Antibody substitutions against a DUF3892 domain-containing protein

Our target is a DUF3892 domain-containing protein from Bacillota: MKIVKVKKDNYGDIKQVMFDNGQVASVDKAIRMAAKSEINGVNVGRARNGRQTLRSNPDGQSKNNLMNLPTFE

We start from this antibody Fv, numbered sequentially along each chain: VH: QVQLQQSGAELVKPGASVKISCKASGYTFTVYTMNWVKQRPGKGLEWIGQIKPRYGKANYNGKFKGKATLTADKSSSTAYMQFSSLTSEDSAVYFCARLNDPPEEGFEYWGQGTTLTVSS VL: DIQMTQTTSSLSASLGDRVSISCRASQDILKELNWYQQKPDGTVKLLIHYASRLASGVPSRFSGSGFGTDYSLTITNLEQEDIATYFCQQDDKNPRTFGAGTKLEIK

Predicted starting complex, target first:
Amino acid sequence: MKIVKVKKDNYGDIKQVMFDNGQVASVDKAIRMAAKSEINGVNVGRARNGRQTLRSNPDGQSKNNLMNLPTFE
Amino acid sequence: QVQLQQSGAELVKPGASVKISCKASGYTFTVYTMNWVKQRPGKGLEWIGQIKPRYGKANYNGKFKGKATLTADKSSSTAYMQFSSLTSEDSAVYFCARLNDPPEEGFEYWGQGTTLTVSS
Amino acid sequence: DIQMTQTTSSLSASLGDRVSISCRASQDILKELNWYQQKPDGTVKLLIHYASRLASGVPSRFSGSGFGTDYSLTITNLEQEDIATYFCQQDDKNPRTFGAGTKLEIK
Repeated sequence: MKIVKVKKDNYGDIKQVMFDNGQVASVDKAIRMAAKSEINGVNVGRARNGRQTLRSNPDGQSKNNLMNLPTFE
Repeated sequence: QVQLQQSGAELVKPGASVKISCKASGYTFTVYTMNWVKQRPGKGLEWIGQIKPRYGKANYNGKFKGKATLTADKSSSTAYMQFSSLTSEDSAVYFCARLNDPPEEGFEYWGQGTTLTVSS
Repeated sequence: DIQMTQTTSSLSASLGDRVSISCRASQDILKELNWYQQKPDGTVKLLIHYASRLASGVPSRFSGSGFGTDYSLTITNLEQEDIATYFCQQDDKNPRTFGAGTKLEIK
């Protein structure tokens, strides 16, 4: 399963993700799924304050980076 | 309609190896992880691990590392679980299972189970 | 690993009864809790996911509740087909873990 679109808040932070089946999840749900290896191309990172984050796997392709994905809404 | 068809029952001796298959149909095999579950009588259910068929990458319950090996053949839409160095503790029914459609979870689709008997 | 405890190993009830089956997690699992039914022939069916969401095709006489560490499955208006063993399972973290099961018998 792969993330194809994102929804960002007013600060540009990803708050929701859309999967290639068209279904939407919160970023917190996506982080839990990524920690269980259920999402392709992403991993769980940590911000400096210790907060878990959703991060793109390094693959050398900027189009696959979460921040470069199309938005929805 | 999603179906998971498992290989038949196995009777093997201690120390042997066995390979159990799970053939998937009714969905795109490479999109979903395949999971494996062990059930011994009176011991409940234990998650063995999962495999991503597209990449061949498996993640294991630490209890089963070194015991089970998960593989997948994309061309036949079949997942495999191989055991080595079998003991009587490995006698169980083994299921393959697929998760619900994301972002939902829970094992919605189950194979019929494969009974493995390890006997001297 | 997260331990899942079903303290009742077997339960006997009459047709038409209401029963509840308890499940406790060793830590908060954020409602990532599923319930399964295993019939005597060995077939397994997802009943409830995310603590309270009914799976497709499951009769509304099944319901789930709970949060944190304490969860329950409730079956109302028991029918003969409800003879089965019921397992809870947490989806919060790998390794996924199951309760030992509660066997329901109809007397």

Every structure and binding outcome here is predicted, and none is measured.

The first trial changes heavy-chain K to V at position 52 and P to L at position 102, plus light-chain L to Y at position 30. K52 hydrogen-bonds to target S37 and N40, P102 contacts target M1 and N21, and L30 grazes target R32. Predicted affinity falls sharply, so we keep the starting design. No reliable pose emerges, and we cannot tell which substitution is responsible.

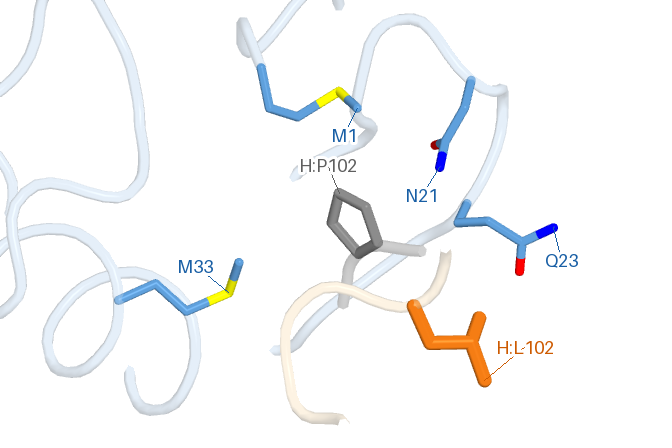
Heavy-chain P to L at position 102, overlaid on the earlier pose, with the old side chain gray, the new orange, and target M1, N21, Q23 and M33 blue. Each close-up shows one of several predicted models, with close polar atoms joined by dashes; a bond that most other predictions lack is treated as absent in the text.

Trial two changes heavy-chain K to N at position 52 and P to Q at position 102, putting the same heavy-chain contacts in play. Predicted affinity holds steady, and the starting design stays. N52 still hydrogen-bonds to target N40, while Q102 bonds to target Q23. Several neighboring contacts come and go, perhaps balancing out.

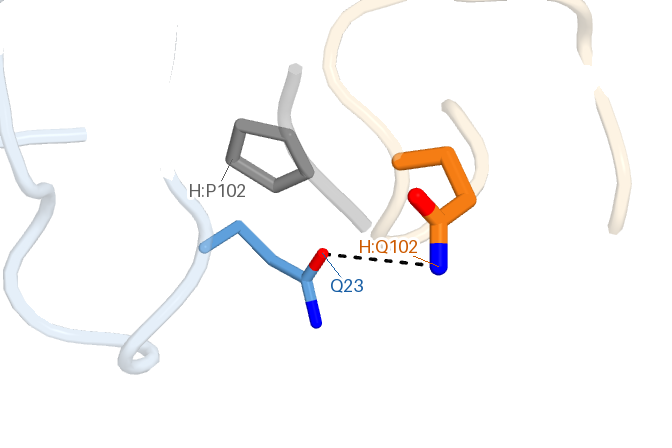
Heavy-chain P to Q at position 102 beside target Q23, with the old binder overlaid on the new pose.

In trial three, the light chain takes E to Q at position 32 and D to N at position 92. E32 forms salt bridges with target K29 and R32, and D92 brushes target R32 and K36. The pair is expected to reduce affinity greatly and is dropped. The pose is uncertain, but removing negative charge opposite this basic helix is a plausible cause.

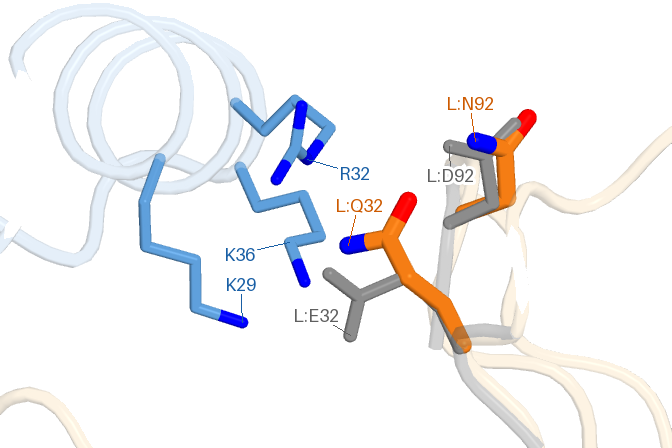
Light-chain E to Q at position 32 and D to N at position 92, overlaid on the earlier pose near target K29, R32 and K36.

Trial four makes heavy-chain V to S at position 31 and T to N at position 33. V31 shares a backbone hydrogen bond with target M1, while T33 hardly reaches target S37. Predicted affinity rises, and this becomes the running best. S31 preserves the backbone bond, and N33 adds a hydrogen bond to the backbone of target S37, which may explain the pair's gain.

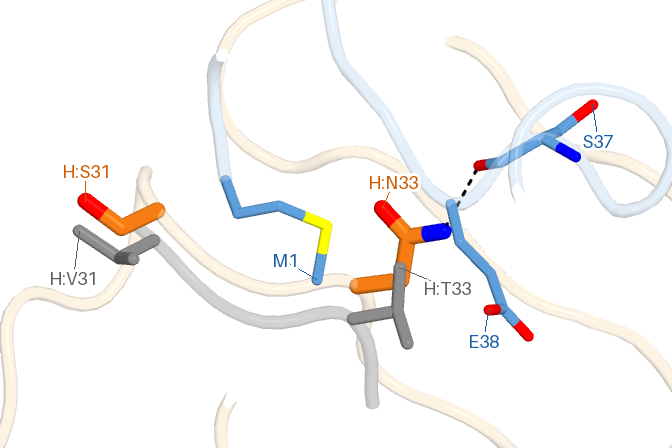
Heavy-chain V to S at position 31 and T to N at position 33, with target M1, S37 and E38.

Trial five brings heavy-chain K to F at position 52 and D to E at position 101. K52 bonds to target S37 and N40, and D101 skims target N21. Predicted affinity falls steeply, so neither is kept. There is no dependable pose to inspect, although a phenyl ring cannot supply lysine's hydrogen bonds.

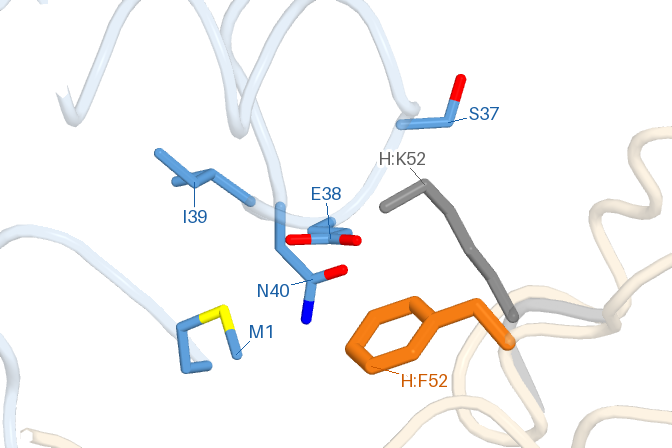
Heavy-chain K to F at position 52, overlaid on the earlier pose near target S37, E38 and N40.

Trial six combines heavy-chain Y to H at position 55 and D to L at position 101 with light-chain D to Y at position 92. Y55 rests against target N40, D101 skims target N21, and D92 brushes target R32 and K36. This is expected to reduce affinity, and the running best stands. Y92 lies against target R32, but H55 and L101 make only glancing contacts, so the cost may lie in the heavy chain.

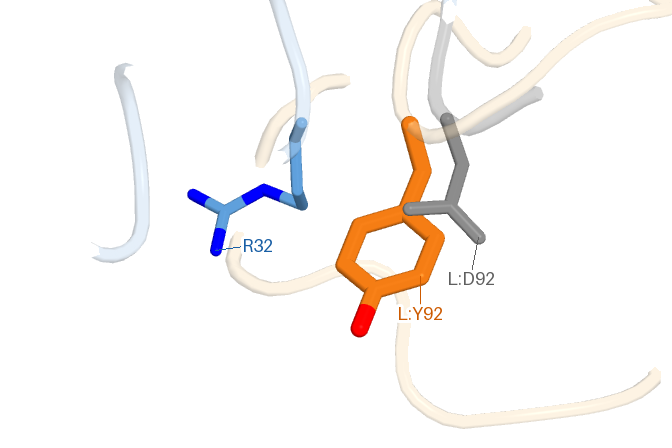
Light-chain D to Y at position 92, beside target R32.

For trial seven, we have heavy-chain Q to W at position 50, with light-chain D to E at position 92 and N to M at position 94. Q50 bonds to the target backbone at K36 and S37, N94 does so at K36, and D92 remains peripheral. Predicted affinity falls a long way, and we discard the set. The binder cannot be placed with confidence; perhaps tryptophan is too bulky to replace an amide so near the target backbone.

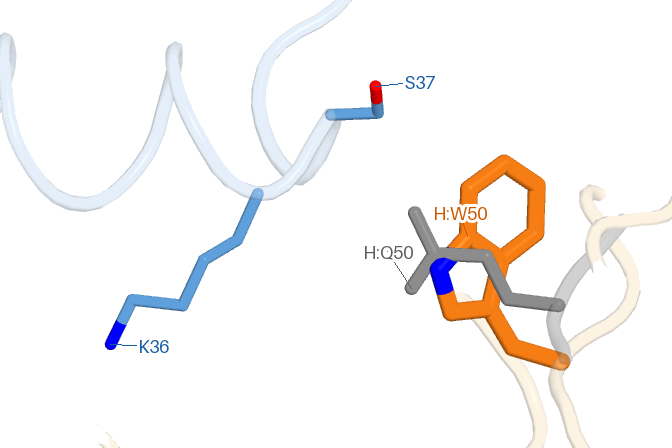
Heavy-chain Q to W at position 50, with target K36 and S37.

Trial eight changes heavy-chain R to E at position 54 and P to I at position 102, plus light-chain D to L at position 92. P102 contacts target M1, F19 and N21, whereas R54 only grazes target N40, and D92 target R32 and K36. Together they are expected to enhance affinity, and all three carry forward. The new side chains touch little, but heavy-chain T30 gains a hydrogen bond to target N40, and heavy-chain Y32 and D101 bond to target N21. The loops may simply settle better.

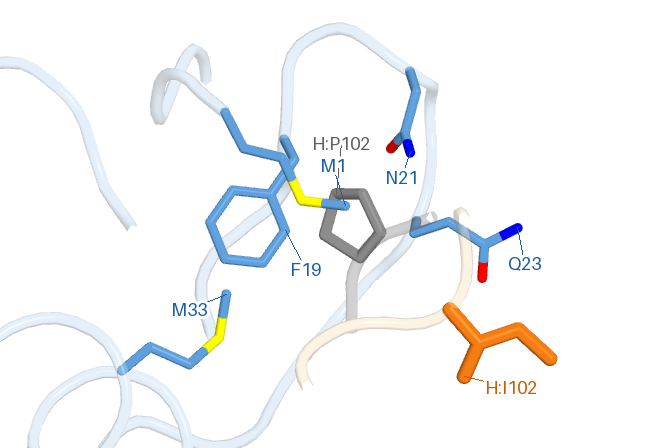
Heavy-chain P to I at position 102, among target M1, F19, N21, Q23 and M33.

In trial nine come heavy-chain Y to Q at position 32 and Y to L at position 55, and light-chain L to F at position 92. Y32 contacts target M1 and N21, Y55 leans on target N40, and L92 brushes target R32 and K36. Predicted affinity is essentially unchanged, so the running best stays. Both tyrosines' contacts fade, while F92 settles against target R32, possibly compensating.

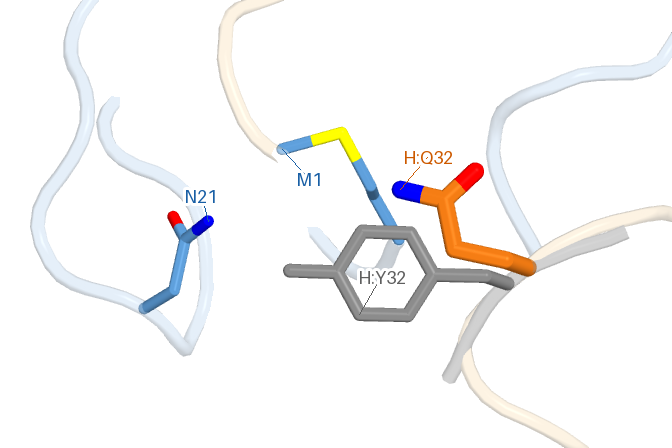
Heavy-chain Y to Q at position 32, with target M1 and N21.

Trial ten makes heavy-chain S to D at position 31 and L to K at position 99. S31 holds the backbone bond to target M1, and L99 sits against target E38. A large fall in predicted affinity rules the pair out. The backbone bond survives and K99 forms a salt bridge with target E38, yet hydrogen bonds to target N21 and K36 disappear elsewhere. Repulsion between D31 and target D20 is conceivable, but the contacts do not explain so large a loss.

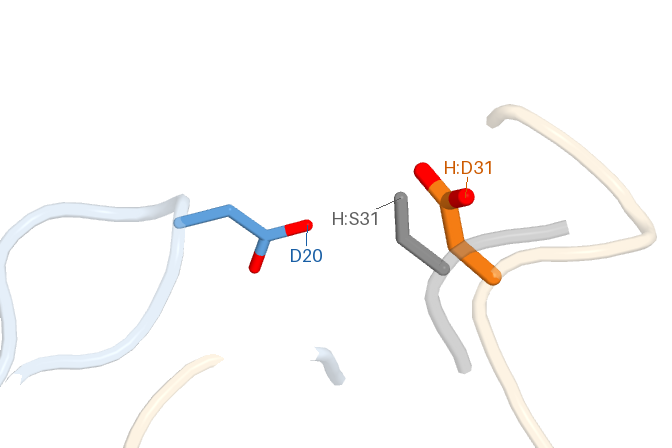
Heavy-chain S to D at position 31, with target D20.

Trial eleven pairs heavy-chain E to G at position 104 with light-chain N to L at position 94. E104 lies against target M33, K36 and E38, attracted to the lysine but close to the like-charged glutamate. N94 touches target K36 and bonds to its backbone. Predicted affinity rises, giving a new running best. The G104 backbone bonds to target K29, while target K36 rests against L94 and gains a salt bridge with light-chain D91. Less crowding of acidic groups may help, although D91 now approaches target E38 too.

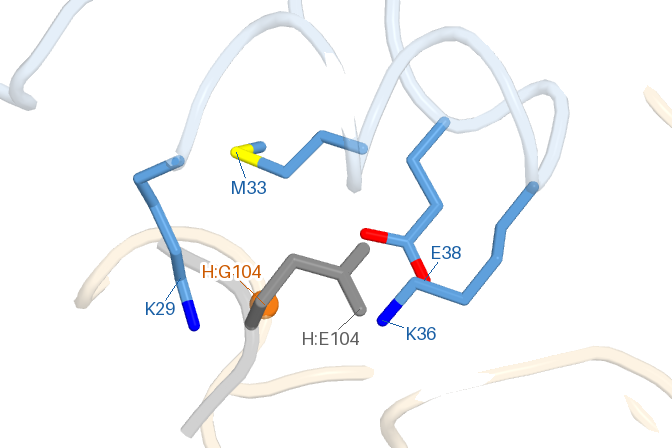
Heavy-chain E to G at position 104, with target K29, M33, K36 and E38.

Trial twelve changes heavy-chain S to L at position 31, L to F at position 99 and D to E at position 101. These contact target M1, E38 and N21, respectively. The combination is expected to reduce affinity and is set aside. The backbone bonds at 31 and 101 persist, but F99 scarcely meets target E38, and contacts with target S37 and N40 are lost. The larger side chains may nudge the heavy chain out of place.

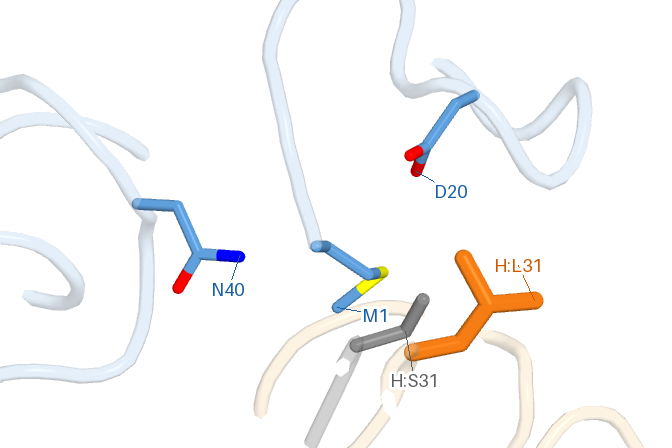
Heavy-chain S to L at position 31, with target M1, D20 and N40.

In trial thirteen, the heavy chain takes K to N at position 52, N to G at position 100 and E to L at position 108. K52 bonds to target S37 and N40, N100 grazes target M1, and E108 has no stable contact. Predicted affinity rises, and all three join the running best. N52 retains the bond to target N40, while G100 and L108 make no lasting contact. The contacts leave this gain unexplained.

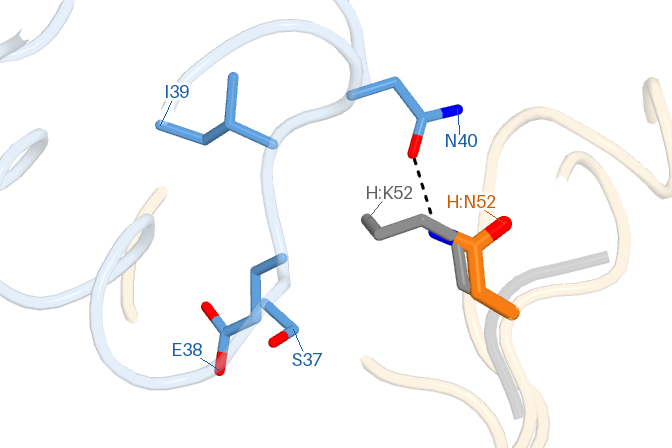
Heavy-chain K to N at position 52, with target S37, E38, I39 and N40.

Trial fourteen introduces heavy-chain T to E at position 30, N to D at position 33 and N to P at position 59. The T30 backbone bonds to target N40, N33 bonds to the backbone of target S37, and N59 brushes that serine. Predicted affinity falls, so we retain the running best. Both bonds vanish, although heavy-chain K57 gains one to target S37. Aspartate lacks asparagine's hydrogen-bond donor, which may contribute.

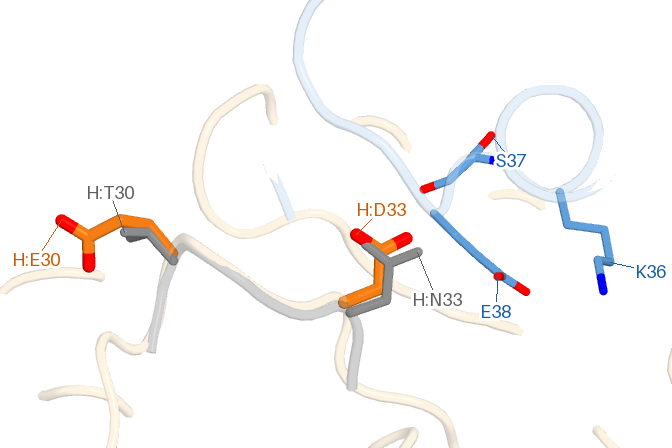
Heavy-chain N to D at position 33 and T to E at position 30, with target K36, S37 and E38.

Trial fifteen makes heavy-chain L to K at position 99 and I to Q at position 102. L99 rests on target E38, and I102 skims target Q23. Affinity is expected to stay level, and neither is adopted. Q102 remains peripheral, while K99 forms a salt bridge with target E38 but approaches positive target K36, so attraction and repulsion may cancel. This casts suspicion on D31 in trial ten, though the background differs.

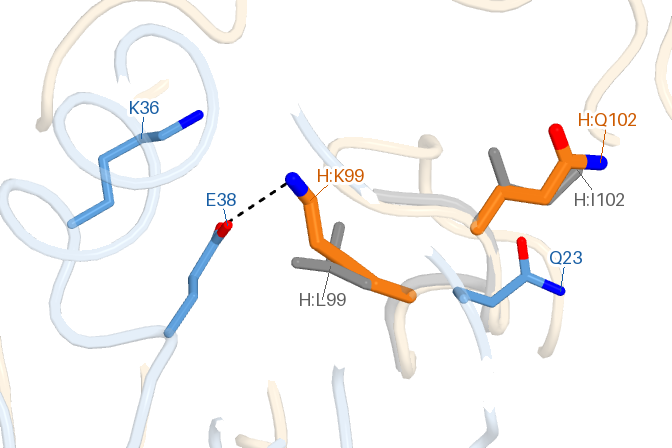
Heavy-chain L to K at position 99 and I to Q at position 102, with target Q23, K36 and E38.

Trial sixteen changes heavy-chain Y to L at position 32 and Y to N at position 55, whose rings lie against target M1 and N40, respectively. Predicted affinity hardly moves, leaving the running best in place. L32 still meets target M1, while N55 loses contact, suggesting that neither ring is essential.

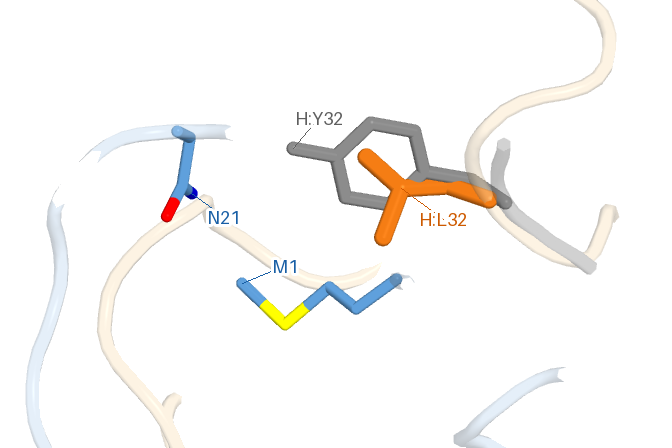
Heavy-chain Y to L at position 32, with target M1 and N21.

The overall best comes from trial thirteen, with a confidently modelled interface and predicted affinity far above the start: VH: QVQLQQSGAELVKPGASVKISCKASGYTFTSYNMNWVKQRPGKGLEWIGQINPEYGKANYNGKFKGKATLTADKSSSTAYMQFSSLTSEDSAVYFCARLGDIPGEGFLYWGQGTTLTVSS VL: DIQMTQTTSSLSASLGDRVSISCRASQDILKELNWYQQKPDGTVKLLIHYASRLASGVPSRFSGSGFGTDYSLTITNLEQEDIATYFCQQDLKLPRTFGAGTKLEIK

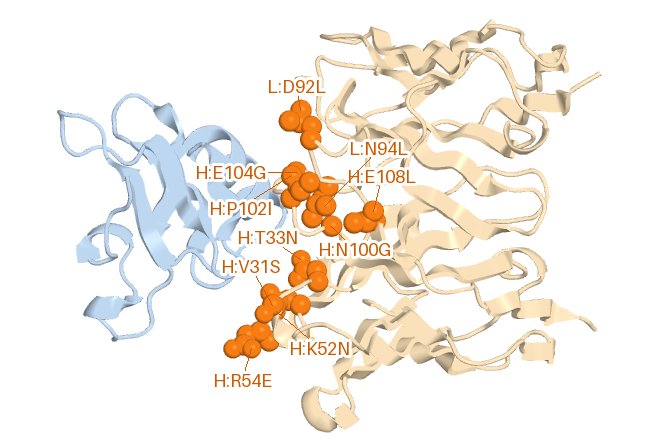
The final complex, with the target pale blue, the binder pale orange, and side chains that differ from the start as orange spheres.

So what does this target want? Opposite its basic helix, the predictions favor acidic light-chain residues: E32 facing target K29 and R32, and D91 facing target K36. Light-chain L94 offers that lysine a nonpolar surface, while light-chain R96 and heavy-chain L99 meet target E38. Heavy-chain P103 covers target F19, Q23, A25 and M33, with glycine favored next door at 104. D91, R96 and P103 are never varied, so their roles rest on modelled contacts alone.

Along target K36, S37 and N40, the predictions favor hydrogen-bonding amides at heavy-chain 50, 33 and 52, supported by backbone bonds from heavy-chain 30, 31 and 101. They disfavor designs with hydrophobic replacements at heavy-chain 50 or 52, acids at heavy-chain 30, 31 or 33, larger residues at heavy-chain 101, or a neutralized light-chain 32. Because the substitutions always come in groups, each single-position preference remains an inference.